The target is the protein TonB from Pseudomonadota, possibly a single domain of it.

Target sequence: MQHAFHRALNVAAIAAAMALSQPVFAGNPIKRVDPVYPAEAARAGTTGYVEVEYSVGPDGKVTDVSVVDAKPGRVFVAAAVKAVKQWEFAPGESHGKVKLEFKL

Starting nanobody, numbered sequentially along the chain: QVQLVESGGGLVQVGGSLRLSCVVSGSTIRSQEIGWYRQAPGKRREMVADIITDNYIDYAGSVKGRFTISRDNAKKTSYLQMNNVKPEDTGVYYCRLELKPPYWGQGTQVTVSS

Structure prediction before any mutation:
Amino acid sequence: MQHAFHRALNVAAIAAAMALSQPVFAGNPIKRVDPVYPAEAARAGTTGYVEVEYSVGPDGKVTDVSVVDAKPGRVFVAAAVKAVKQWEFAPGESHGKVKLEFKL
Amino acid sequence: QVQLVESGGGLVQVGGSLRLSCVVSGSTIRSQEIGWYRQAPGKRREMVADIITDNYIDYAGSVKGRFTISRDNAKKTSYLQMNNVKPEDTGVYYCRLELKPPYWGQGTQVTVSS
């Protein structure tokens, strides 16, 4: 009796806290597309990263992508953005941030 | 079907200005990568300006500060404003929409006269 009451109370408290939840952040994508390594960069041995923020629409599709950081400059940006635009998430509006590494 | 039609090319004097337009039909351009490329006689086609995202626009070093790419999503049109043109800017200008496969326009000739 005491043990079952504690479990029920804990579940109710969690549910109440979640009902007051803040802005939605995207979880893991249900469809993830890897960026295509740019051929010129691969031949030159160039490595780096791109960090992007993105918005997810009600249908779970990426609707907007903004570049937060990229190194080196423009080399990987198009590949990263093109990949993230093909990602899909669970339905519902959300936002996310990801750093895509480009290693050989 | 997706089609891109460039316009606004022609003869322009050194130091002058010209605005190119690329009208897209059969697709939205909202949230799509769209850019301008050029090809001079005997040279390879090169990127001039590219809207990768709304907050990340790439320019060739040779045109930075002189050319401006923009778009109007409602009109499905991309623009290339060419200011302070140089003889080296002479060539055929193409717009490119990054779909799968990417789409190209037919090109518009720009000739810079001295």
């Amino acid at each position: 009796m005491q043990h079952a009451f504690h479990r029920a109370l804990n579940v109710a408290a969690i549910a109440a806290a979640m009902a007051l939840s803040q802005p939605v952040f995207a979880g893991n994508p249900i469809k993830r597309v890897d960026p295509v390594y740019p051929a010129e960069a691969a031949r030159a041995g160039t490595t780096g990263y791109v960090e992007v923020e993105y918005s997810v629409g009600p249908d779970g599709k990426v609707t907007d992508v903004s570049v937060v950081d990229a190194k080196p400059g423009r080399v990987f940006v198009a590949a990263a953005v093109k990949a993230v635009k093909q990602w899909e998430f669970a339905p519902g509006e959300s936002h996310g941030k990801v750093k895509l590494e480009f290693k050989l | 079907q997706v089609q891109l039609v460039e316009s606004g090319g022609g003869l322009v004097q050194v130091g002058g200005s010209l605005r190119l337009s690329c009208v897209v039909s059969g697709s939205t351009i909202r949230s799509q990568e769209i850019g301008w490329y050029r090809q001079a006689p005997g040279k390879r086609r090169e990127m001039v300006a590219d809207i990768i995202t709304d907050n990340y626009i790439d320019y060739a070093g040779s045109v930075k500060g002189r050319f401006t790419i923009s778009r109007d999503n409602a009109k499905k049109t991309s623009y290339l404003q060419m200011n302070n043109v140089k003889p080296e800017d002479t060539g055929v200008y193409y717009c490119r929409l990054e779909l799968k496969p990417p789409y190209w326009g037919q090109g518009t000739q720009v000739t810079v006269s001295s």

All structures and binding changes described here are a computational model's predictions, not observations.

## Design 1

In the binder's CDR2, Asn55 rests on target Ser66 and hydrogen-bonds to the Val67 backbone. Binder Tyr56 lies against target Val67, Arg74 and Val77 and hydrogen-bonds to the Gly73 backbone. Do p.Asn55Ser and p.Tyr56Ile together push predicted affinity up or down?

Down. The model cannot place the variant reliably. Serine may be too short for asparagine's hydrogen bond, and isoleucine lacks the ring's broad face, but either mutation could be responsible.

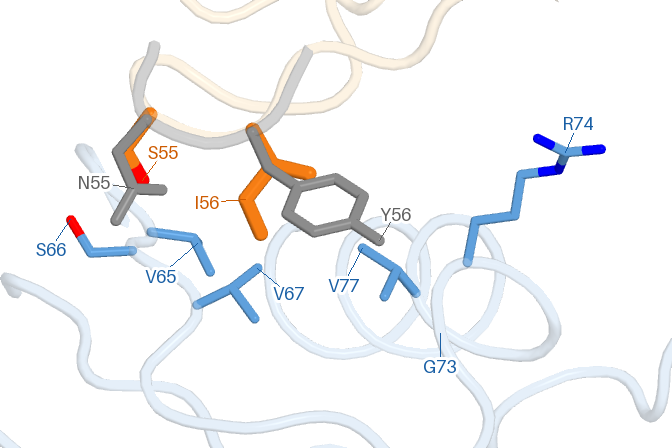
Mutations p.Asn55Ser and p.Tyr56Ile on the parent's pose near target Ser66, Val67, Arg74 and Val77, with old side chains gray, new ones orange and target residues blue. Each close-up shows one of several predicted models, with close polar atoms joined by dashes; some don't hold up in repeat predictions, and the text doesn't count them.

## Design 2

Binder Asn55 meets the target strand at Ser66 and Val67, while Glu98 in CDR3 forms a salt bridge with target Lys82. Do p.Asn55His and p.Glu98Asp strengthen, weaken or preserve binding?

They weaken it, by this estimate, leaving no dependable pose. Histidine may fit the strand poorly, or the shorter aspartate may fall short of the lysine.

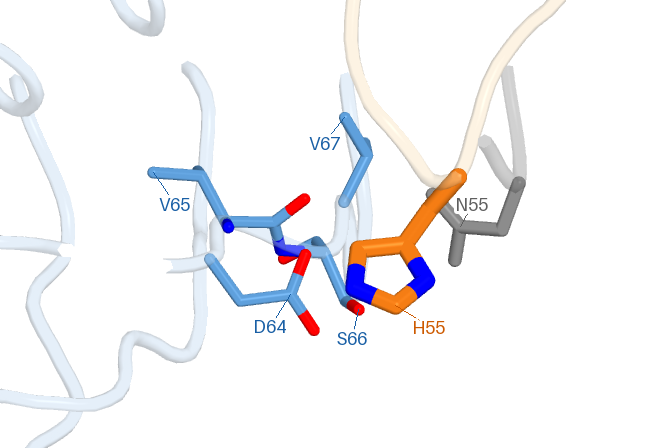
Mutation p.Asn55His on the parent's pose, beside target Ser66 and Val67.

## Design 3

Binder Glu98 lies against target Lys82 and pairs with its charge. What does p.Glu98Lys mean for target engagement?

Weaker engagement is predicted, with an uncertain pose. The likely cause is charge reversal, which replaces a salt bridge with repulsion between lysines.

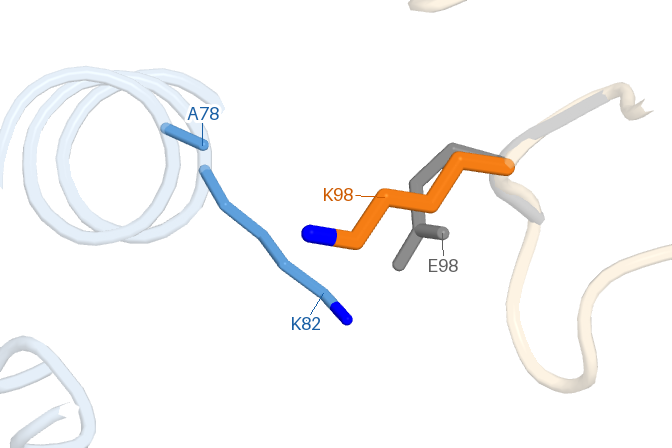
Mutation p.Glu98Lys on the parent's pose, near target Ala78 and Lys82.

## Design 4

Binder Thr53, in CDR2, sits against Val65 on the target's strand and Val81 on its helix. Does the p.Thr53Ile variant lose affinity?

Yes, affinity is predicted to fall, and no convincing pose emerges. Valine neighbors might seem to invite a more hydrophobic residue, but the space may suit only threonine's particular size and shape.

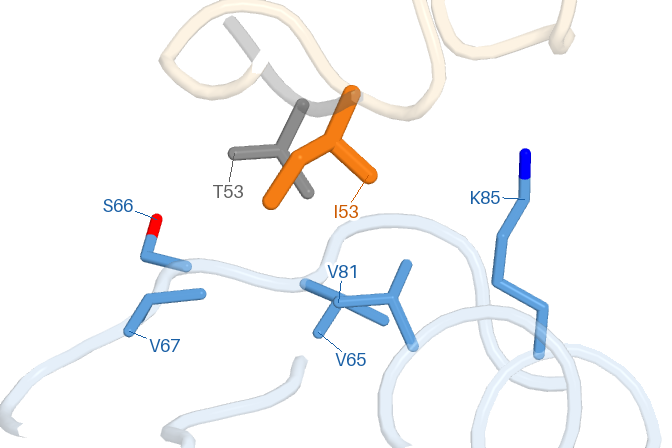
Mutation p.Thr53Ile near target Val65 and Val81.

## Design 5

Binder Glu33, in CDR1, only grazes target Lys85, while Asn55 hydrogen-bonds to the target's Val67 backbone. Would p.Glu33Leu with p.Asn55Ile hurt the binder's grip?

Yes, the pair is expected to weaken it, and the placement becomes unreliable. Isoleucine's side chain cannot form hydrogen bonds, which makes position 55 a plausible culprit, though the leucine may contribute.

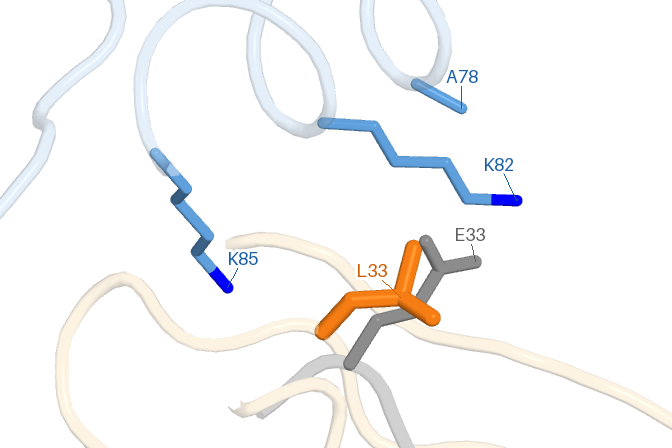
Mutation p.Glu33Leu near target Ala78, Lys82 and Lys85.

## Design 6

Binder Tyr56 covers target Val67, Arg74 and Val77, whereas Tyr59, also in CDR2, just brushes Arg74. Which way do p.Tyr56Met and p.Tyr59Arg move affinity?

Down, according to the model, which settles on no clear pose. Flexible methionine may be a poor substitute for a flat ring, and the new arginine could repel target Arg74.

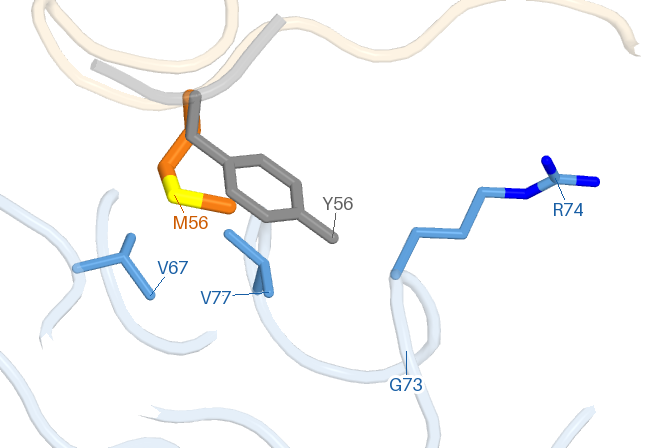
Mutation p.Tyr56Met on the parent's pose, near target Val67, Arg74 and Val77.

## Design 7

Binder Ser31, in CDR1, hydrogen-bonds to the backbone of target Thr63 and, through its own backbone, to Lys85. Binder Lys100, in CDR3, skims target Gln86. What is your best estimate for binding with p.Ser31Asn and p.Lys100Gly?

It strengthens, by this estimate, and this design becomes the parent sequence. Asn31 keeps serine's hydrogen bonds and also nestles against Thr63, while Gly100 lightly touches target Lys82. The gain could come from the added packing, from removing a positive charge near the target's lysines, or from both.

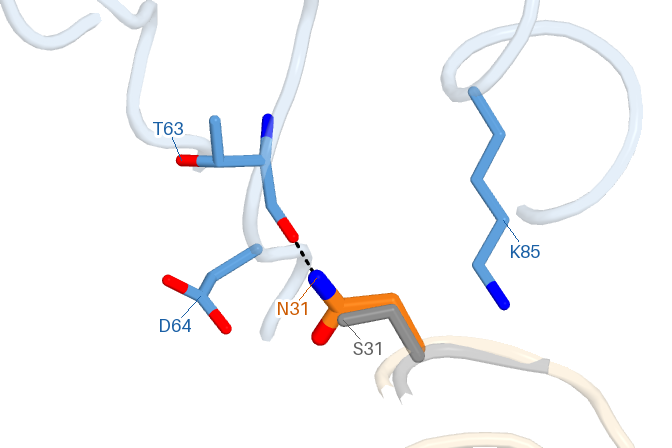
Mutation p.Ser31Asn beside target Thr63, Asp64 and Lys85.

## Design 8

Binder Asn31 now holds target Thr63 and Lys85, and Tyr56 still covers Val67, Arg74 and Val77. What follows for engagement from p.Asn31Arg with p.Tyr56Ser?

Much weaker engagement is predicted, without a trustworthy pose. Serine gives up most of the ring's surface, and arginine brings bulk and positive charge close to Lys85. Either could be costly.

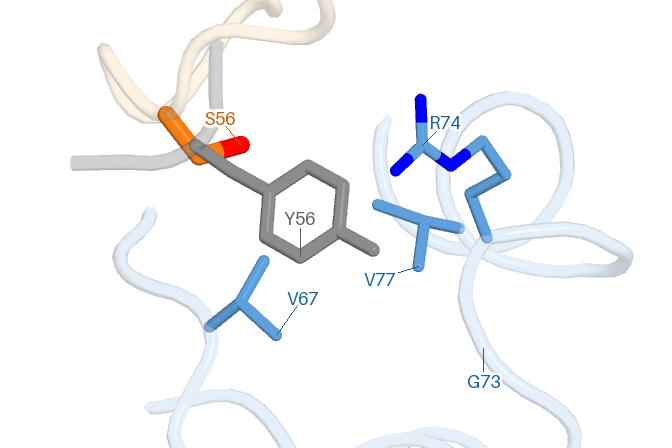
Mutation p.Tyr56Ser on the parent's pose, near target Val67, Arg74 and Val77.

## Design 9

Binder Asn55 hydrogen-bonds to the target's Val67 backbone, and Asp58 in CDR2 makes a salt bridge with target Arg74. Does a variant carrying p.Asn55Phe and p.Asp58Glu lose affinity?

Yes, the predicted loss is large, and the pose is unresolved. Glutamate keeps the charge, so suspicion falls more on the bulky phenylalanine, which cannot replace the hydrogen bond. Neither mutation is tested alone.

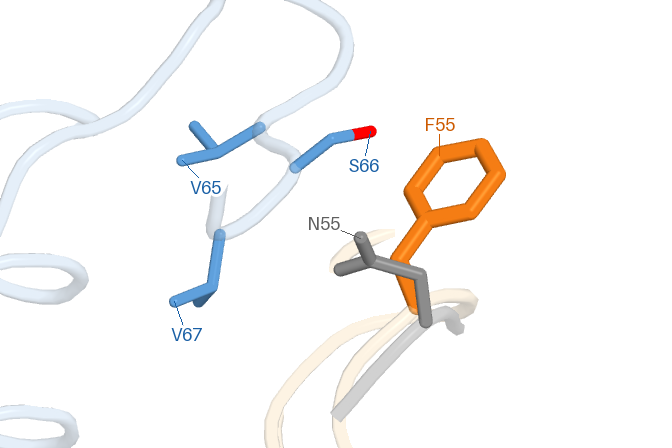
Mutation p.Asn55Phe on the parent's pose, beside target Val65, Ser66 and Val67.

## Design 10

Besides its ring contacts, binder Tyr56 hydrogen-bonds to the backbone of target Gly73. Binder Asp58 leans on target Arg74 and pairs with its charge. Would p.Tyr56Phe with p.Asp58Gly hurt the grip?

No, the model predicts a large improvement, and this becomes the parent sequence. Phe56 loses the hydrogen bond but stays against target Val67, Arg74 and Val77. Gly58 hardly reaches Arg74, which now forms a salt bridge with binder Asp50.

The ring therefore seems to matter more than its hydroxyl, and removing Asp58 may free the arginine for a better-placed partner. The credit belongs to the mutations jointly.

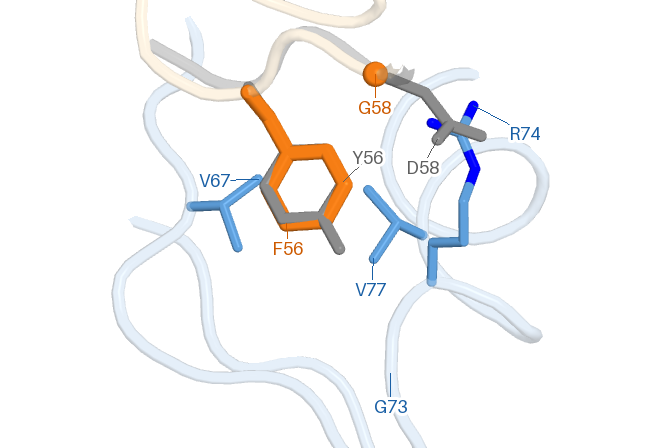
Mutations p.Tyr56Phe and p.Asp58Gly near target Val67, Gly73, Arg74 and Val77.

## Design 11

Binder Gly100 makes only glancing contact with target Lys82. In your opinion, does p.Gly100Ser push affinity up or down?

Neither direction, the prediction suggests, so glycine stays. Ser100 touches Lys82 just as lightly, and this peripheral position apparently accepts either small, uncharged residue.

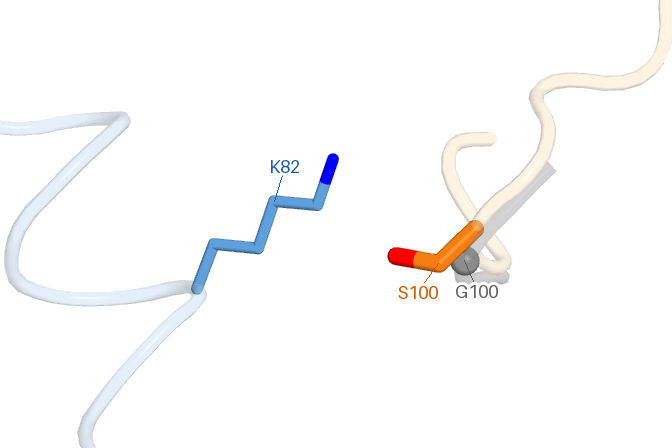
Mutation p.Gly100Ser near target Lys82.

## Design 12

Binder Glu33 lies at the fringe of target Ala78 and Lys85. Does p.Glu33His strengthen, weaken or preserve binding?

It strengthens binding, by this estimate, and joins the parent sequence. His33 makes the same faint contacts, while binder Asn31 loses its packing against target Thr63. These contacts do not explain the gain.

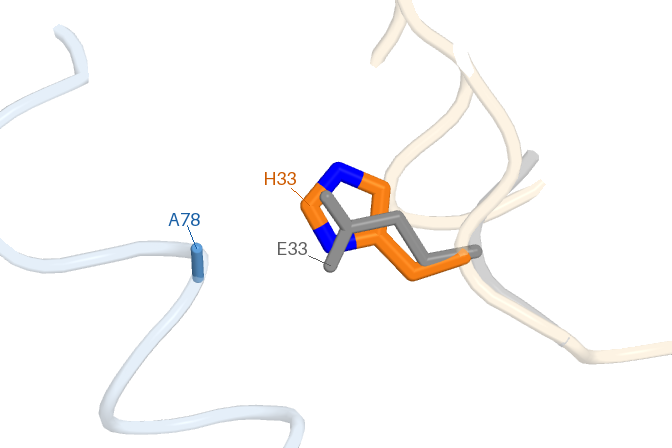
Mutation p.Glu33His near target Ala78.

## Design 13

Binder Pro102, in CDR3, has no lasting contact with the target. What consequence would you expect from p.Pro102Ala?

Probably no change in predicted engagement, and proline is retained. Ala102 also makes no persistent contact, and the loop seems not to need proline's rigidity here.

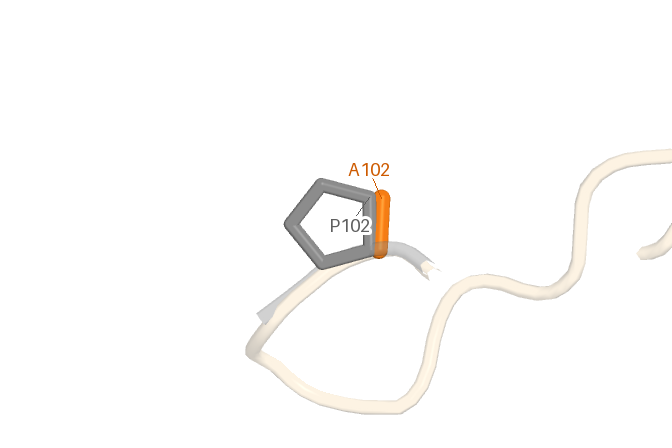
Mutation p.Pro102Ala, with no target residue close enough to be drawn.

## Design 14

Binder Asp50, in CDR2, forms a salt bridge with target Arg74, as Glu98 does with Lys82. Is affinity lost with p.Asp50Glu and p.Glu98Leu?

Yes, a great deal in the model, which finds no secure pose. Leucine cannot pair with Lys82, consistent with the lysine result in design 3. The longer glutamate at position 50 may also misalign the bridge to Arg74.

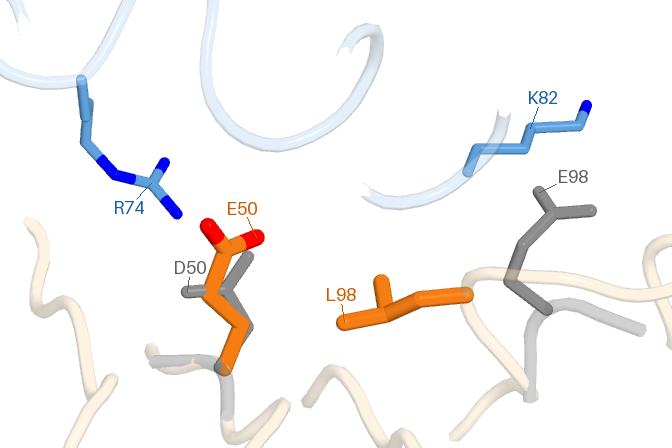
Mutations p.Asp50Glu and p.Glu98Leu on the parent's pose, near target Arg74 and Lys82.

## Design 15

Binder Ile52, in CDR2, presses against Val77, Ala78 and Val81 on the target's helix, and Thr53 contacts Val65 and Val81. Would p.Ile52Asp with p.Thr53Leu hurt the grip?

Yes, binding is expected to weaken sharply, with no reliable placement. Burying aspartate against nonpolar side chains is probably costly, and leucine may fit position 53 poorly, as isoleucine seems to.

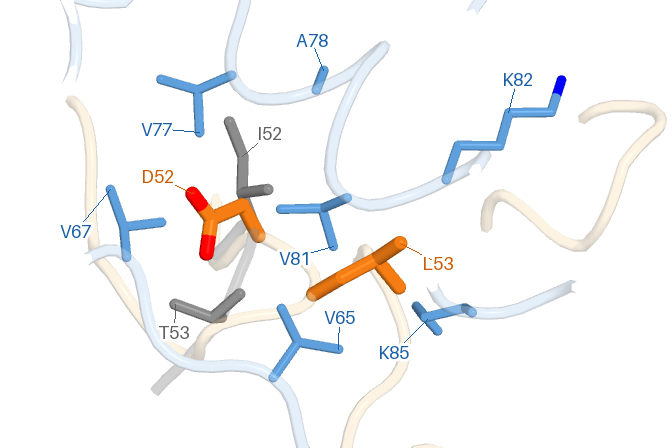
Mutations p.Ile52Asp and p.Thr53Leu on the parent's pose, near target Val65, Val77, Ala78 and Val81.

## Design 16

Binder Ile52 lies on the target's helix, and Phe56 covers target Val67, Arg74 and Val77. Do p.Ile52Glu and p.Phe56Tyr send affinity up or down?

Far down, by prediction, and the pose is in doubt. Tyrosine is accommodated in earlier parent sequences, so a charge on the hydrophobic patch is the likelier problem. Restoring the hydroxyl may still undo some of design 10's gain.

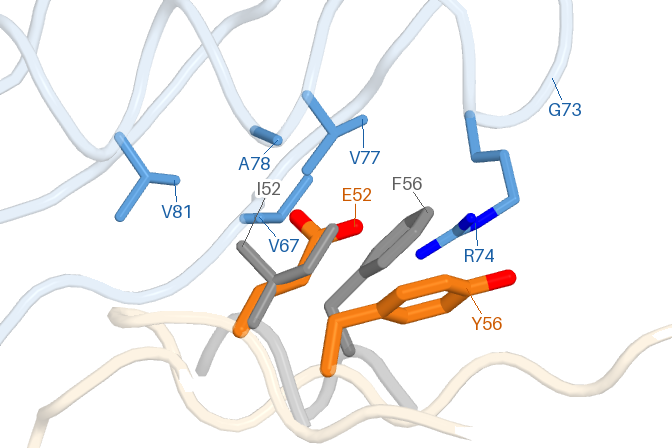
Mutations p.Ile52Glu and p.Phe56Tyr on the parent's pose, near target Val67, Arg74, Val77, Ala78 and Val81.

## Design 17

In the current parent sequence, binder Asn31 hydrogen-bonds with target Thr63, Asp64 and Lys85, while Phe56 rests on Val67, Arg74 and Val77. How do you estimate binding responds to p.Asn31Tyr and p.Phe56Leu?

It weakens greatly, by this estimate, and no firm pose remains. Tyrosine could be too large for the polar site, and leucine removes the aromatic ring. This design cannot separate those effects.

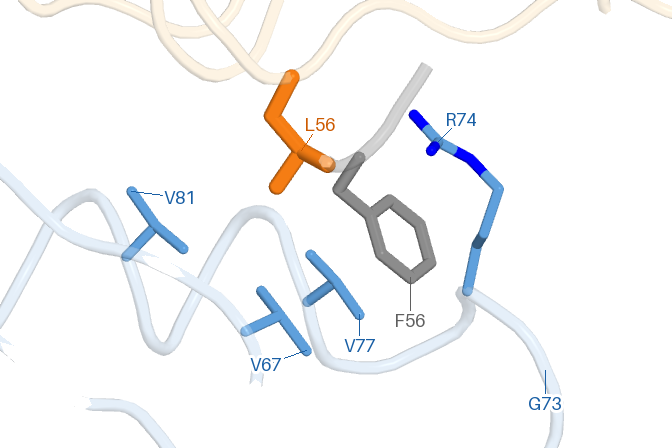
Mutation p.Phe56Leu near target Val67, Arg74 and Val77.

## Design 18

Binder Gln32, in CDR1, hydrogen-bonds to target Lys85, and Thr53 is tucked against Val65 and Val81. How do p.Gln32Thr and p.Thr53Asn affect engagement?

The model predicts much weaker engagement and cannot position the binder with confidence. Threonine at 32 may not reach the lysine, while asparagine at 53 trades a compact, branched side chain for a polar amide beside the valines.

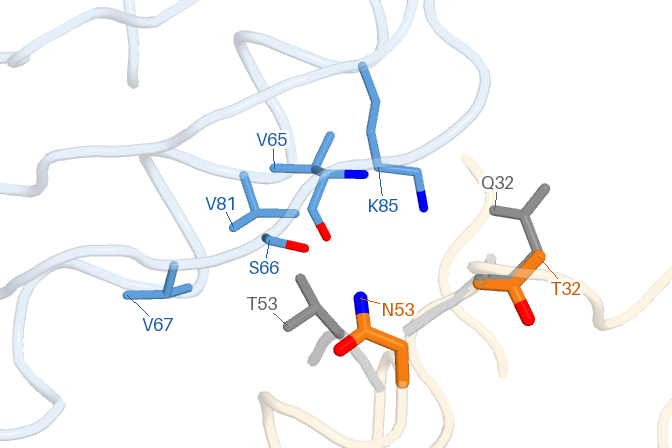
Mutations p.Gln32Thr and p.Thr53Asn on the parent's pose, near target Val65, Val81 and Lys85.

## Design 19

Binder Phe56 spans target Val67, Arg74 and Val77. Does p.Phe56Leu on its own cost affinity?

Yes, the predicted loss is large, and the pose is again uncertain. This mutation alone could thus account for design 17, leaving the effect of tyrosine at 31 unknown. Hydrophobicity appears insufficient at position 56: a flat ring probably covers the valines and the arginine in a way leucine cannot.

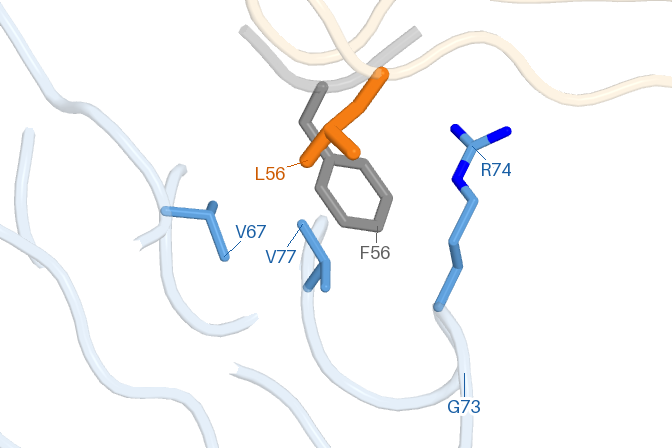
Mutation p.Phe56Leu alone, near target Val67, Gly73, Arg74 and Val77.

## What the predictions favor

The best overall is design 12, which carries p.Ser31Asn, p.Glu33His, p.Tyr56Phe, p.Asp58Gly and p.Lys100Gly. It is predicted to bind far better than the starting nanobody, with a confidently modelled interface.

Final sequence: QVQLVESGGGLVQVGGSLRLSCVVSGSTIRNQHIGWYRQAPGKRREMVADIITDNFIGYAGSVKGRFTISRDNAKKTSYLQMNNVKPEDTGVYYCRLELGPPYWGQGTQVTVSS

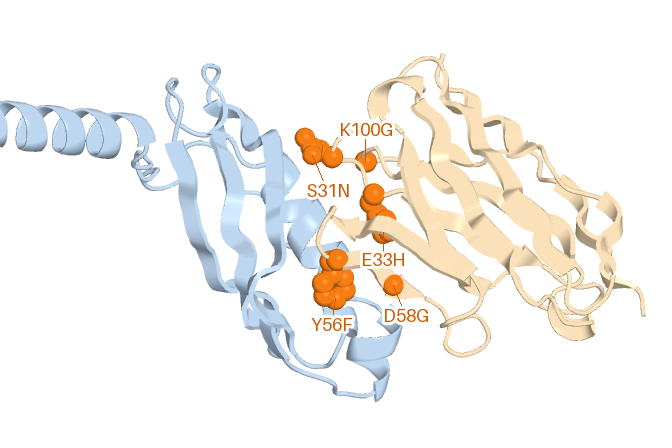
The final complex, with the target pale blue, the binder pale orange and side chains that differ from the start as orange spheres.

The predictions favor a closely fitted CDR2 over the target's valine-rich patch. Binder position 56 calls for an aromatic ring against target Val67, Arg74 and Val77, and does best as phenylalanine accompanied by Gly58. Hydrophobic Ile52 suits target Val77, Ala78 and Val81, and compact Thr53 suits Val65 and Val81.

Around this core, the model favors acidic partners for the target's positive charges: binder Asp50 for Arg74 and Glu98 for Lys82. Amides serve the polar sites, with binder Asn55 at the target's Val67 backbone, Asn31 at Thr63, Asp64 and Lys85, and Gln32 at Lys85. Histidine is preferred to glutamate at binder position 33 for unclear reasons. Position 100 accepts glycine, whose backbone hydrogen-bonds to target Lys82 in the final model, or serine, and position 102 accepts proline or alanine.

The clearest things to avoid in the binder, each supported by a single mutation, are leucine at 56, isoleucine at 53 and lysine at 98. The predictions also disfavor other nonaromatic residues at 56, acids at 52 and replacements for Asn55, though that evidence comes only from paired mutations.